Interviewer: The design is a 64-residue minibinder, and its target is a Bacteroidota protein containing an Activator of Hsp90 ATPase homologue 1/2-like C-terminal domain.

Target: MTTQDPPIITTQEFNIPTEKLWEIITTPKLMRSWFFEQIQDFKAEKGFSTTFLIEHENRRFTHQWTIILVDKPNTIVYQWNYKEHQGDSTVTFNITPTITGCKLTVTAKTLEDFPQDIPEFKRESCIGGWQYFINERLKAYVSQ

Starting design: KKTPEEELEELEKMAAAFSFFLIFFASDRKKARKRLRKGGPPTPAQRRFLNFFRRQYEKYLRRQ

This is the structural model for those sequences.
Amino acid sequence: MTTQDPPIITTQEFNIPTEKLWEIITTPKLMRSWFFEQIQDFKAEKGFSTTFLIEHENRRFTHQWTIILVDKPNTIVYQWNYKEHQGDSTVTFNITPTITGCKLTVTAKTLEDFPQDIPEFKRESCIGGWQYFINERLKAYVSQ
Amino acid sequence: KKTPEEELEELEKMAAAFSFFLIFFASDRKKARKRLRKGGPPTPAQRRFLNFFRRQYEKYLRRQ
């Protein structure tokens, strides 16, 4: 993922109210069910920071999240980087009402280049990861 | 009809050829591998993961 790449944009519609989806994407117990089970503490508050570790293929990926904007119940923006690796990004969750419920738009934008020799940071990896979390796991969680 | 052992072999082949997707899937892959090694069928959630992973792998192969 590089600063020259366009943002990764992932969308999903849901048949629930905006406020309900907001609760699902900002409550740590619920986020552990559809997002990362490794999430420890989380608050949708500007300036809140948290970390959690994922190890893969003998590489360490300590997620570092800082919440940089909250407009409840519509928008939350993360600063998103890793302790062990170069790179920085923002991730925006934006919820808009629809006639039948709401629509989630997730936008991941690279602010500083991630390492180009680490497979997990390839653009295709990130596209697939967001599609999995939003279009498969979150969708299934909401539909249960 | 694939046995759990055949599904495990397929999962590991895809993962080896396709490692750059795995940070987001690490937990789900670990759980699916454990279930298949015990000879059990995947849970509905694990079946969704395996189907999604295979779809992504097939897209990757077409772009080679």
């Amino acid at each position: 993922m590089t600063t020259q790449d366009p943002p990764i944009i992932t969308t999903q519609e849901f048949n629930i109210p905006t406020e309900k989806l907001w609760e699902i994407i900002t409550t740590p117990k619920l986020m552990r069910s559809w997002f990362f089970e490794q999430i420890q503490d989380f608050k949708a508050e500007k300036g809140f920071s948290t970390t959690f570790l994922i190890e893969h293929e003998n590489r360490r990926f300590t997620h570092q999240w800082t919440i940089i904007l909250v407009d409840k119940p519509n928008t939350i923006v993360y600063q998103w980087n890793y302790k062990e690796h170069q790179g920085d990004s923002t991730v925006t969750f934006n919820i808009t009402p629809t006639i039948t419920g709401c629509k989630l738009t997730v936008t991941a934008k690279t602010l500083e280049d991630f390492p180009q020799d680490i497979p997990e940071f390839k653009r295709e990896s990130c596209i697939g990861g967001w599609q999995y979390f939003i279009n498969e796991r979150l969708k299934a969680y909401v539909s249960q | 009809k694939k046995t759990p052992e055949e599904e495990l072999e397929e999962l590991e082949k895809m993962a080896a050829a396709f490692s750059f997707f795995l940070i987001f899937f690490a937990s789900d892959r670990k759980k699916a591998r454990k279930r298949l090694r015990k000879g059990g069928p995947p849970t509905p959630a694990q079946r969704r993961f395996l189907n999604f992973f295979r779809r992504q792998y097939e897209k990757y192969l077409r772009r080679q």

How does the binder sit?

Designer: Its loop at Phe20 to Leu22 lies against the target's His56 and the stretch from Pro119 to Gly128. In its second helix, Ile23, Phe24 and Phe25 meet target aromatics, including Phe61, Tyr132 and Phe133. Its third helix adds Phe49 and Phe52 against that same tyrosine, and both helices form salt bridges. All structures and binding outcomes here are computed, not measured.

Interviewer: The first variant carries R29E and F52I. Binder Arg29 forms a salt bridge with target Glu57, and binder Phe52 rests on target Gln131, Tyr132 and Glu136. Is it predicted to enhance affinity, reduce it or be neutral?

Designer: To reduce it, so the starting design stays. No reliable pose emerges. Facing one glutamate with another and removing a broad ring could each be costly.

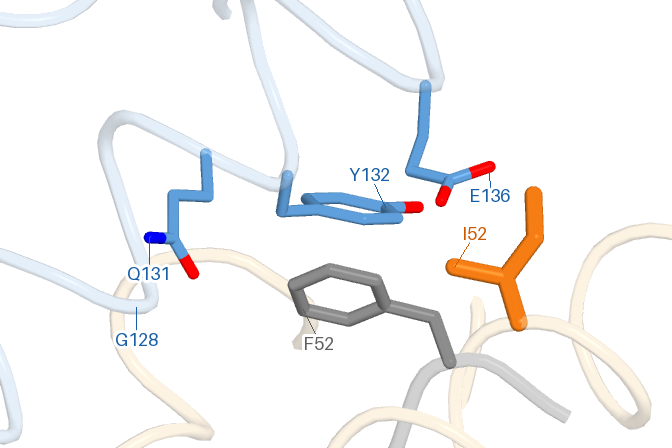
F52I beside target Gln131, Tyr132 and Glu136, with the old side chain gray, the new one orange and target residues blue. Here and below, any dashes link polar atoms that lie close in one sampled model; the text follows the consensus of the predictions, so the two can differ.

Interviewer: Next are F21G and A26I. Binder Phe21 lies on target Gly128, while binder Ala26 grazes target Ile54 and His56. What happens to the computed favourability of binding?

Designer: It goes up, making this the best design so far. The glycine's backbone hydrogen-bonds to target Ser125, and the isoleucine packs against target His56. Binder Phe20 loses its own bond to that serine and some packing. Glycine may let the loop resettle while isoleucine fills a gap.

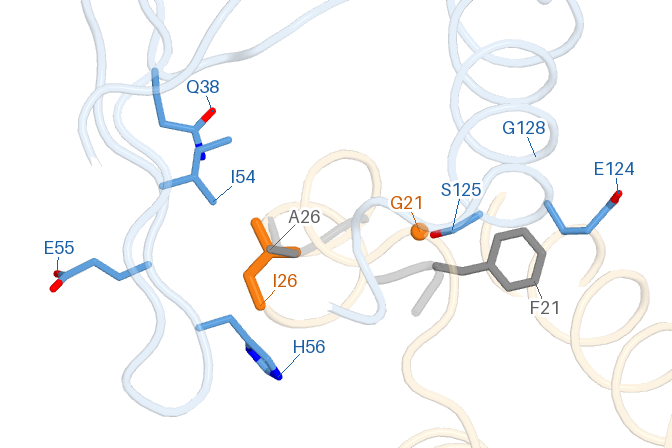
F21G and A26I near target His56, Ser125 and Gly128.

Interviewer: Take S19G with L22I. The serine brushes target Pro119, and the leucine only skims target His56, Glu120 and Ser125. Is this variant expected to outperform the best design so far?

Designer: No, it underperforms in the prediction and is dropped. Its placement is too uncertain for contacts to explain why.

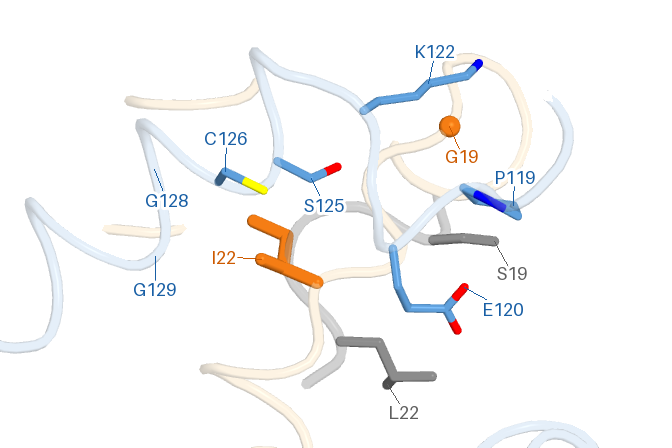
L22I and S19G near target Pro119, Glu120 and Ser125.

Interviewer: Now L22H, I23V and D28W. Beside that lightly engaged leucine, binder Ile23 sits against target Phe61, Tyr82 and Glu120. Binder Asp28 hydrogen-bonds to target Tyr132 and pairs with target Arg137. Briefly, the predicted effect on binding?

Designer: They impair it severely, leaving no dependable pose. Tryptophan cannot replace the aspartate's charge, and valine has less reach than isoleucine, so either could contribute.

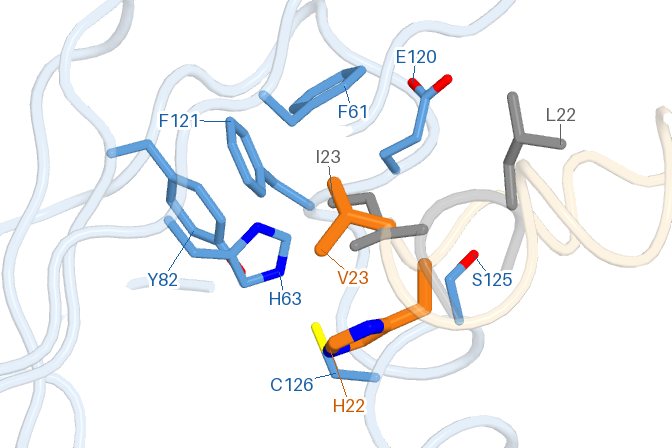
I23V and L22H near target Phe61, Tyr82 and Glu120.

Interviewer: Consider F20L, L22I and F25L. Binder Phe20 now has no steady contact, binder Leu22 still skims the surface, and binder Phe25 leans on target Tyr132. How would you classify the predicted effect?

Designer: Affinity-enhancing, and all three carry forward. Binder Leu20 meets target Pro119 and makes a backbone hydrogen bond to target Ser125, which the new isoleucine also touches. Binder Leu25 keeps the tyrosine contact, and binder Ile23 gains target Ile54. Aliphatic side chains may fit more easily here, though L22I has now appeared in both a loss and a gain.

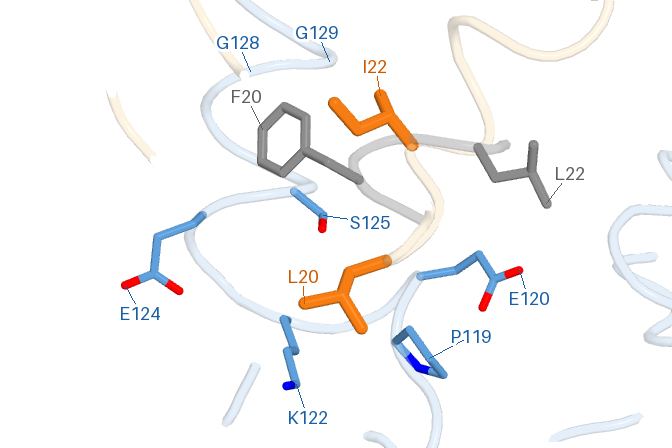
F20L and L22I near target Pro119, Ser125 and Gly128.

Interviewer: In S27A with K30L, the serine hydrogen-bonds to target Gln38 and the lysine just reaches target Glu55. How does the modelled favourability of binding respond?

Designer: It falls sharply, and neither is kept. There is no trustworthy pose, but alanine lacks the hydroxyl, so a lost hydrogen bond is a plausible cause.

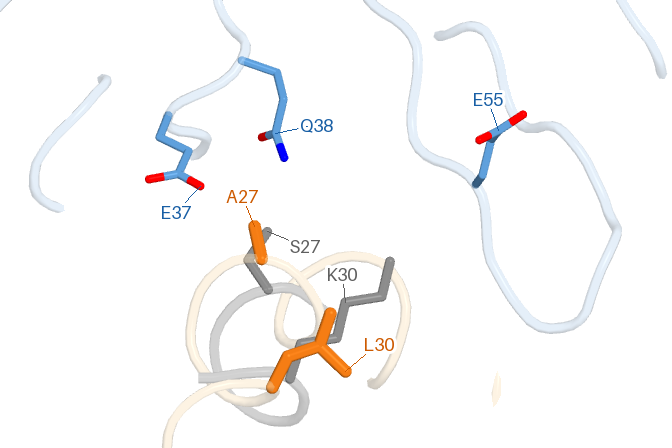
S27A and K30L near target Glu37, Gln38 and Glu55.

Interviewer: Then come S19G, F24A, S27D and N51D. Binder Phe24 nestles against target Phe36, Gly129, Trp130 and Phe133, and binder Ser27 bonds to target Gln38. The other two lack steady contacts. Does this beat the best design so far in predicted binding?

Designer: Yes, by a wide margin, and all four stay. Binder Ala24 fits against target Gly129, Tyr132 and Phe133, while binder Asp27 keeps the glutamine bond despite lying against the like-charged target Glu37. Binder Gly19 grazes target His56, and binder Asp51 has no steady partner. Elsewhere, binder Ile22 and Arg63 gain packing on target Gly128 and Glu124 respectively, while binder Arg48 leaves target Ala140. Alanine may let the helix seat more snugly, but its share is not isolated.

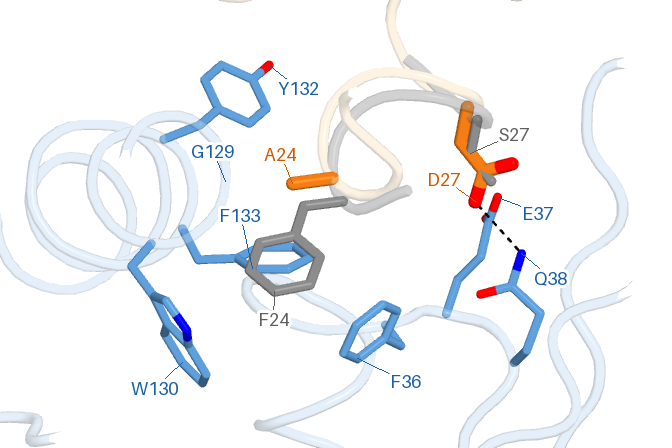
F24A and S27D near target Glu37, Gln38, Gly129 and Phe133.

Interviewer: G19K replaces that glycine by target His56, and Q56S replaces a glutamine hydrogen-bonded to target Gln131. In short, what is expected for binding?

Designer: They greatly impair it. The lysine reaches target Pro119, but the serine holds no steady contact, and binder Arg63 loses its packing on target Glu124. Serine is probably too short to span the gap.

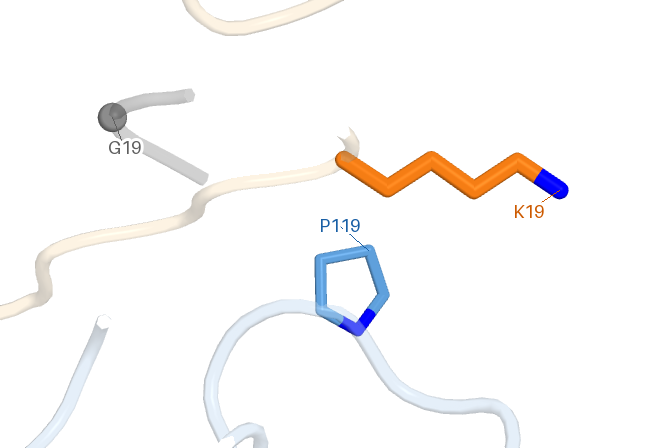
G19K near target Pro119, with the old binder laid onto the new pose.

Interviewer: What about A24V and D27A? The alanine touches target Gly129, Tyr132 and Phe133, and the aspartate target Glu37 and Gln38. Enhancing, reducing or neutral for predicted affinity?

Designer: Strongly reducing, with no convincing pose. Branched valine may crowd a close fit, and alanine at binder position 27 again removes a hydrogen-bonding group.

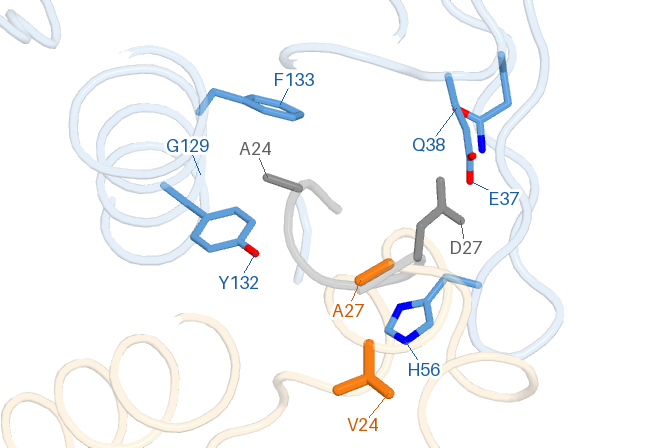
A24V and D27A laid onto the earlier design's pose, near target Gln38, Gly129 and Phe133.

Interviewer: Next are K31A, F49L, K59M and R63G. In order, the old residues pair with target Glu37, rest on target Tyr132, brush target Gln131 and lie against target Glu124. Which way does computed binding favourability move?

Designer: Far down, so all are discarded. The binder cannot be placed reliably. Removing three positive charges, two beside target glutamates, may weaken electrostatic attraction.

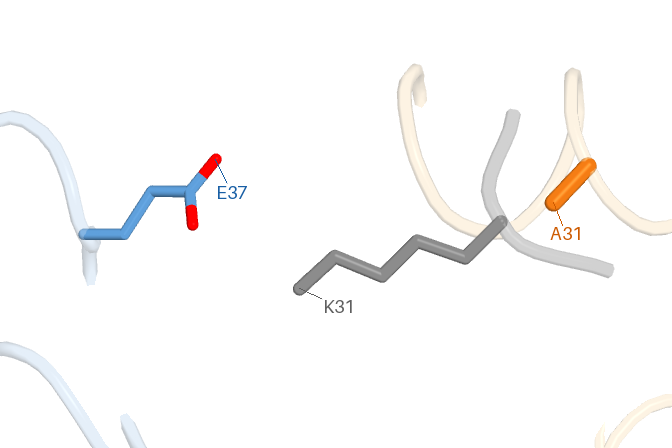
K31A beside target Glu37.

Interviewer: F53M comes alone, at a third-helix residue with no steady target contact. Is it predicted to bind better than the best design so far?

Designer: Yes, and it is kept. Methionine makes no steady contact either, though binder Arg48 regains target Ala140. The effect may be indirect, through how the binder's helices pack.

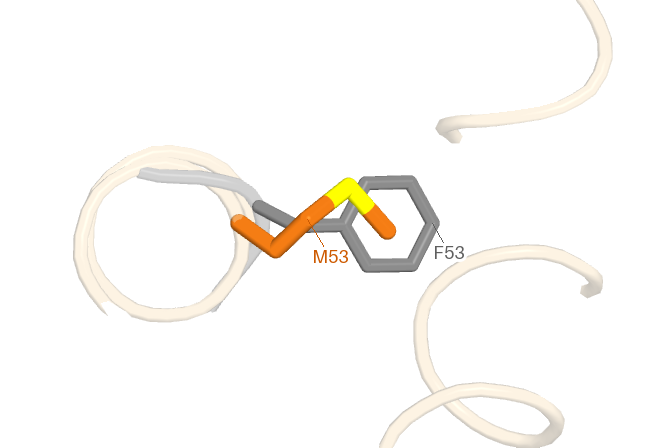
F53M, with no target residue close enough to be drawn.

Interviewer: Now L20F and A24P. The leucine currently lies on target Glu57, with a backbone hydrogen bond to target His56. The alanine still meets target Gly129, Tyr132 and Phe133. The binding prediction, briefly?

Designer: They impair it. Phenylalanine only grazes the histidine, proline loses the tyrosine, and binder Asp27 stops packing against target Glu37. Proline's constrained backbone may shift the helix, or the larger ring may suit the loop poorly.

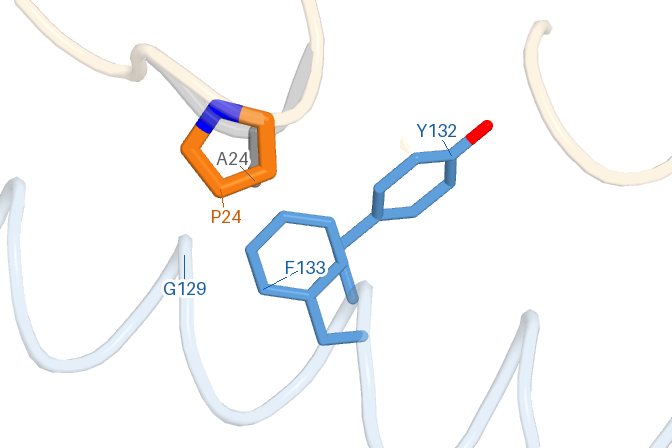
A24P near target Gly129, Tyr132 and Phe133.

Interviewer: Take G21F, I22L and D27S. The glycine now touches the target only lightly, the isoleucine covers target Ser125 and Gly128, and the aspartate meets target Glu37 and Gln38. How is this variant classed?

Designer: As strongly affinity-reducing in the prediction. Leucine keeps both contacts, and serine hydrogen-bonds to both of the aspartate's neighbours. However, phenylalanine merely brushes target His56, and binder Ala24 loses target Tyr132. The loop may need glycine's flexibility, though the contacts hardly explain so large a drop.

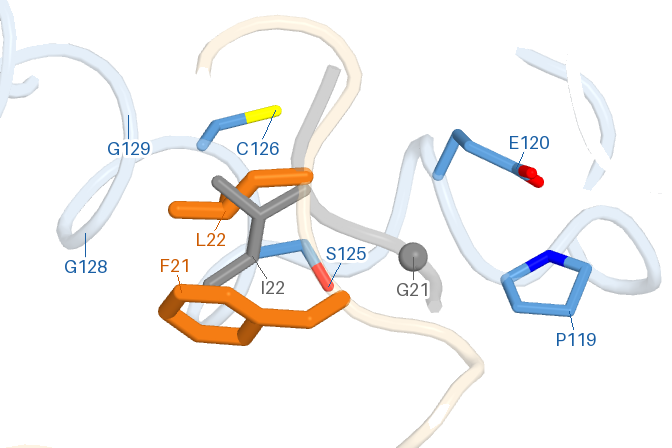
I22L and G21F near target Pro119, Ser125 and Gly128.

Interviewer: Then L20F, A24F, L25F and R37K. Binder Leu20 sits by target His56 and Glu57, binder Ala24 and Leu25 share target Tyr132, and binder Arg37 has no steady contact. How is the predicted thermodynamic favourability of binding affected?

Designer: It drops steeply. Binder Phe20 meets target Ser125, binder Phe24 trades the tyrosine for target Trp130, and binder Phe25 keeps the tyrosine. The lysine finds no partner, while binder Ile22 shifts from target Ser125 to His56. Three added rings may push the segment out of its close fit.

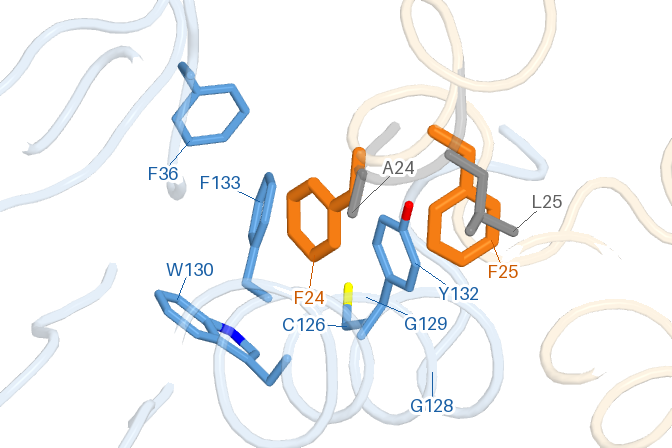
A24F and L25F near target Gly129, Trp130, Tyr132 and Phe133.

Interviewer: F49Y, R55Q and R63K all lie in the third helix. The old residues respectively touch target Tyr132, form a salt bridge with target Glu136 and lean on target Glu124. Does modelled binding surpass the best design so far?

Designer: No, it falls far short. The new tyrosine keeps the ring contact and lysine forms a salt bridge with target Glu124, but glutamine holds nothing steadily. Losing the bridge to target Glu136 may be costly, as may accommodating an extra hydroxyl.

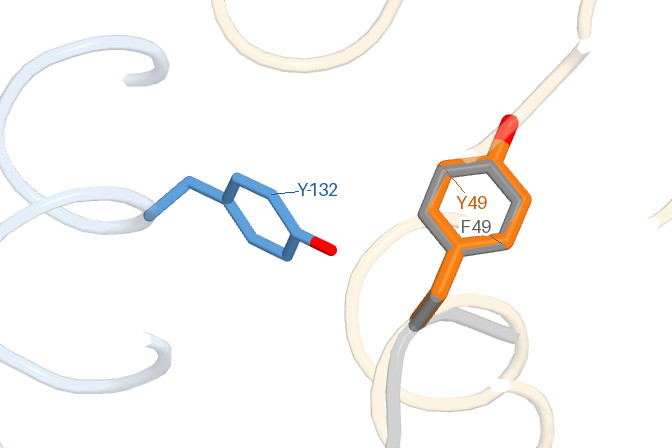
F49Y beside target Tyr132.

Interviewer: Consider A15G with F49L. The alanine, in the first helix, has no steady contact, and the phenylalanine rests on target Tyr132. Their expected effect on binding?

Designer: Improvement, and both carry forward. Leucine keeps the tyrosine contact. Binder Tyr60 and the backbone of binder Phe18 gain hydrogen bonds to target Lys122, and the former also meets target Glu124. A subtle reseating could explain this. It also suggests that F49L alone does not account for the earlier loss involving it.

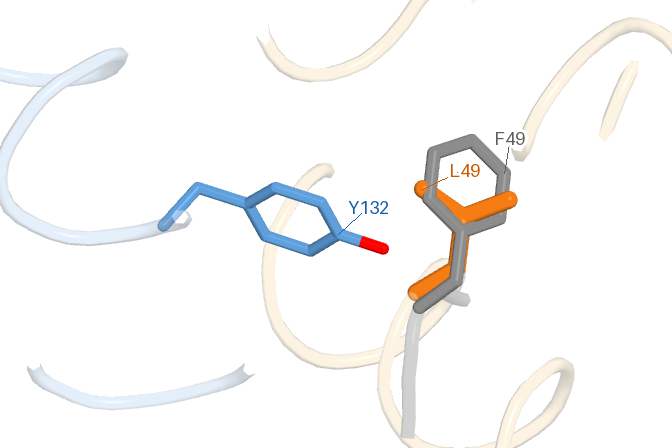
F49L beside target Tyr132.

Interviewer: Now F18L and Q56F. The phenylalanine has that backbone bond to target Lys122, while the glutamine now only skims target Gly128 and Gln131. Which class does the prediction give?

Designer: Affinity-enhancing, and both are kept. Leucine preserves the backbone bond, binder Phe56 spreads over target Glu124, Ile127, Gly128 and Gln131, and binder Arg63 gains a salt bridge with that glutamate. The ring plausibly fills the hollow that glycine leaves on the target helix, although the two substitutions are not separated.

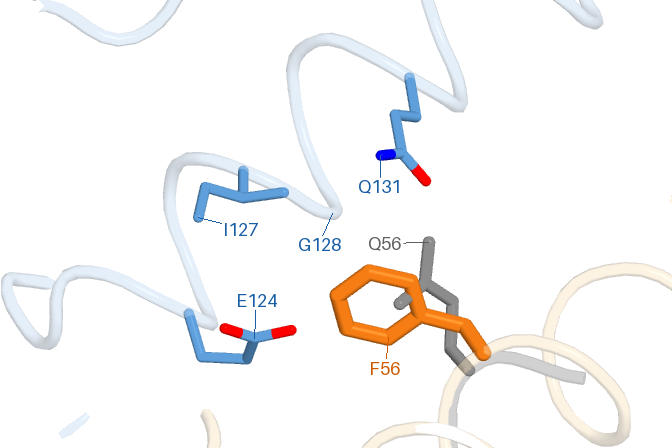
Q56F near target Glu124, Ile127, Gly128 and Gln131.

Interviewer: Which design is best overall?

Designer: That last variant, which is predicted to bind far better than the start, with a confidently modelled interface. It carries A15G, F18L, S19G, F20L, F21G, L22I, F24A, F25L, A26I, S27D, F49L, N51D, F53M and Q56F.

Final design: KKTPEEELEELEKMGAALGLGIIALIDDRKKARKRLRKGGPPTPAQRRLLDFMRRFYEKYLRRQ

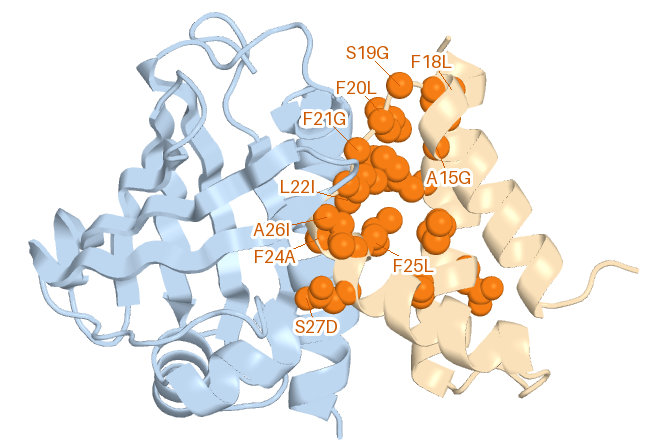
The whole final complex, with the target pale blue, the binder pale orange and side chains that differ from the start as orange spheres.

Interviewer: What does this target want from a binder?

Designer: The predictions favour close hydrophobic packing along the target helix bearing Gly128 and Tyr132. On the binder, that means a small Ala24, leucines at 25 and 49, and rings at 52 and 56. They also favour a flexible Gly21 between aliphatic loop residues, with binder Ile23 and Ile26 covering the patch around target Ile54, His56 and Phe61.

Around that core, the favoured designs keep their polar partners: binder Asp27 with target Gln38, binder Asp28 with target Tyr132 and Arg137, and binder Lys31, Arg55 and Arg63 with target Glu37, Glu136 and Glu124 respectively.

Most substitutions come in groups, so preferences at single positions remain inferences. With that caution, the predictions argue against phenylalanine at binder positions 20 and 21, anything larger than alanine at 24, alanine at 27, serine at 56, and removing the charges that form salt bridges.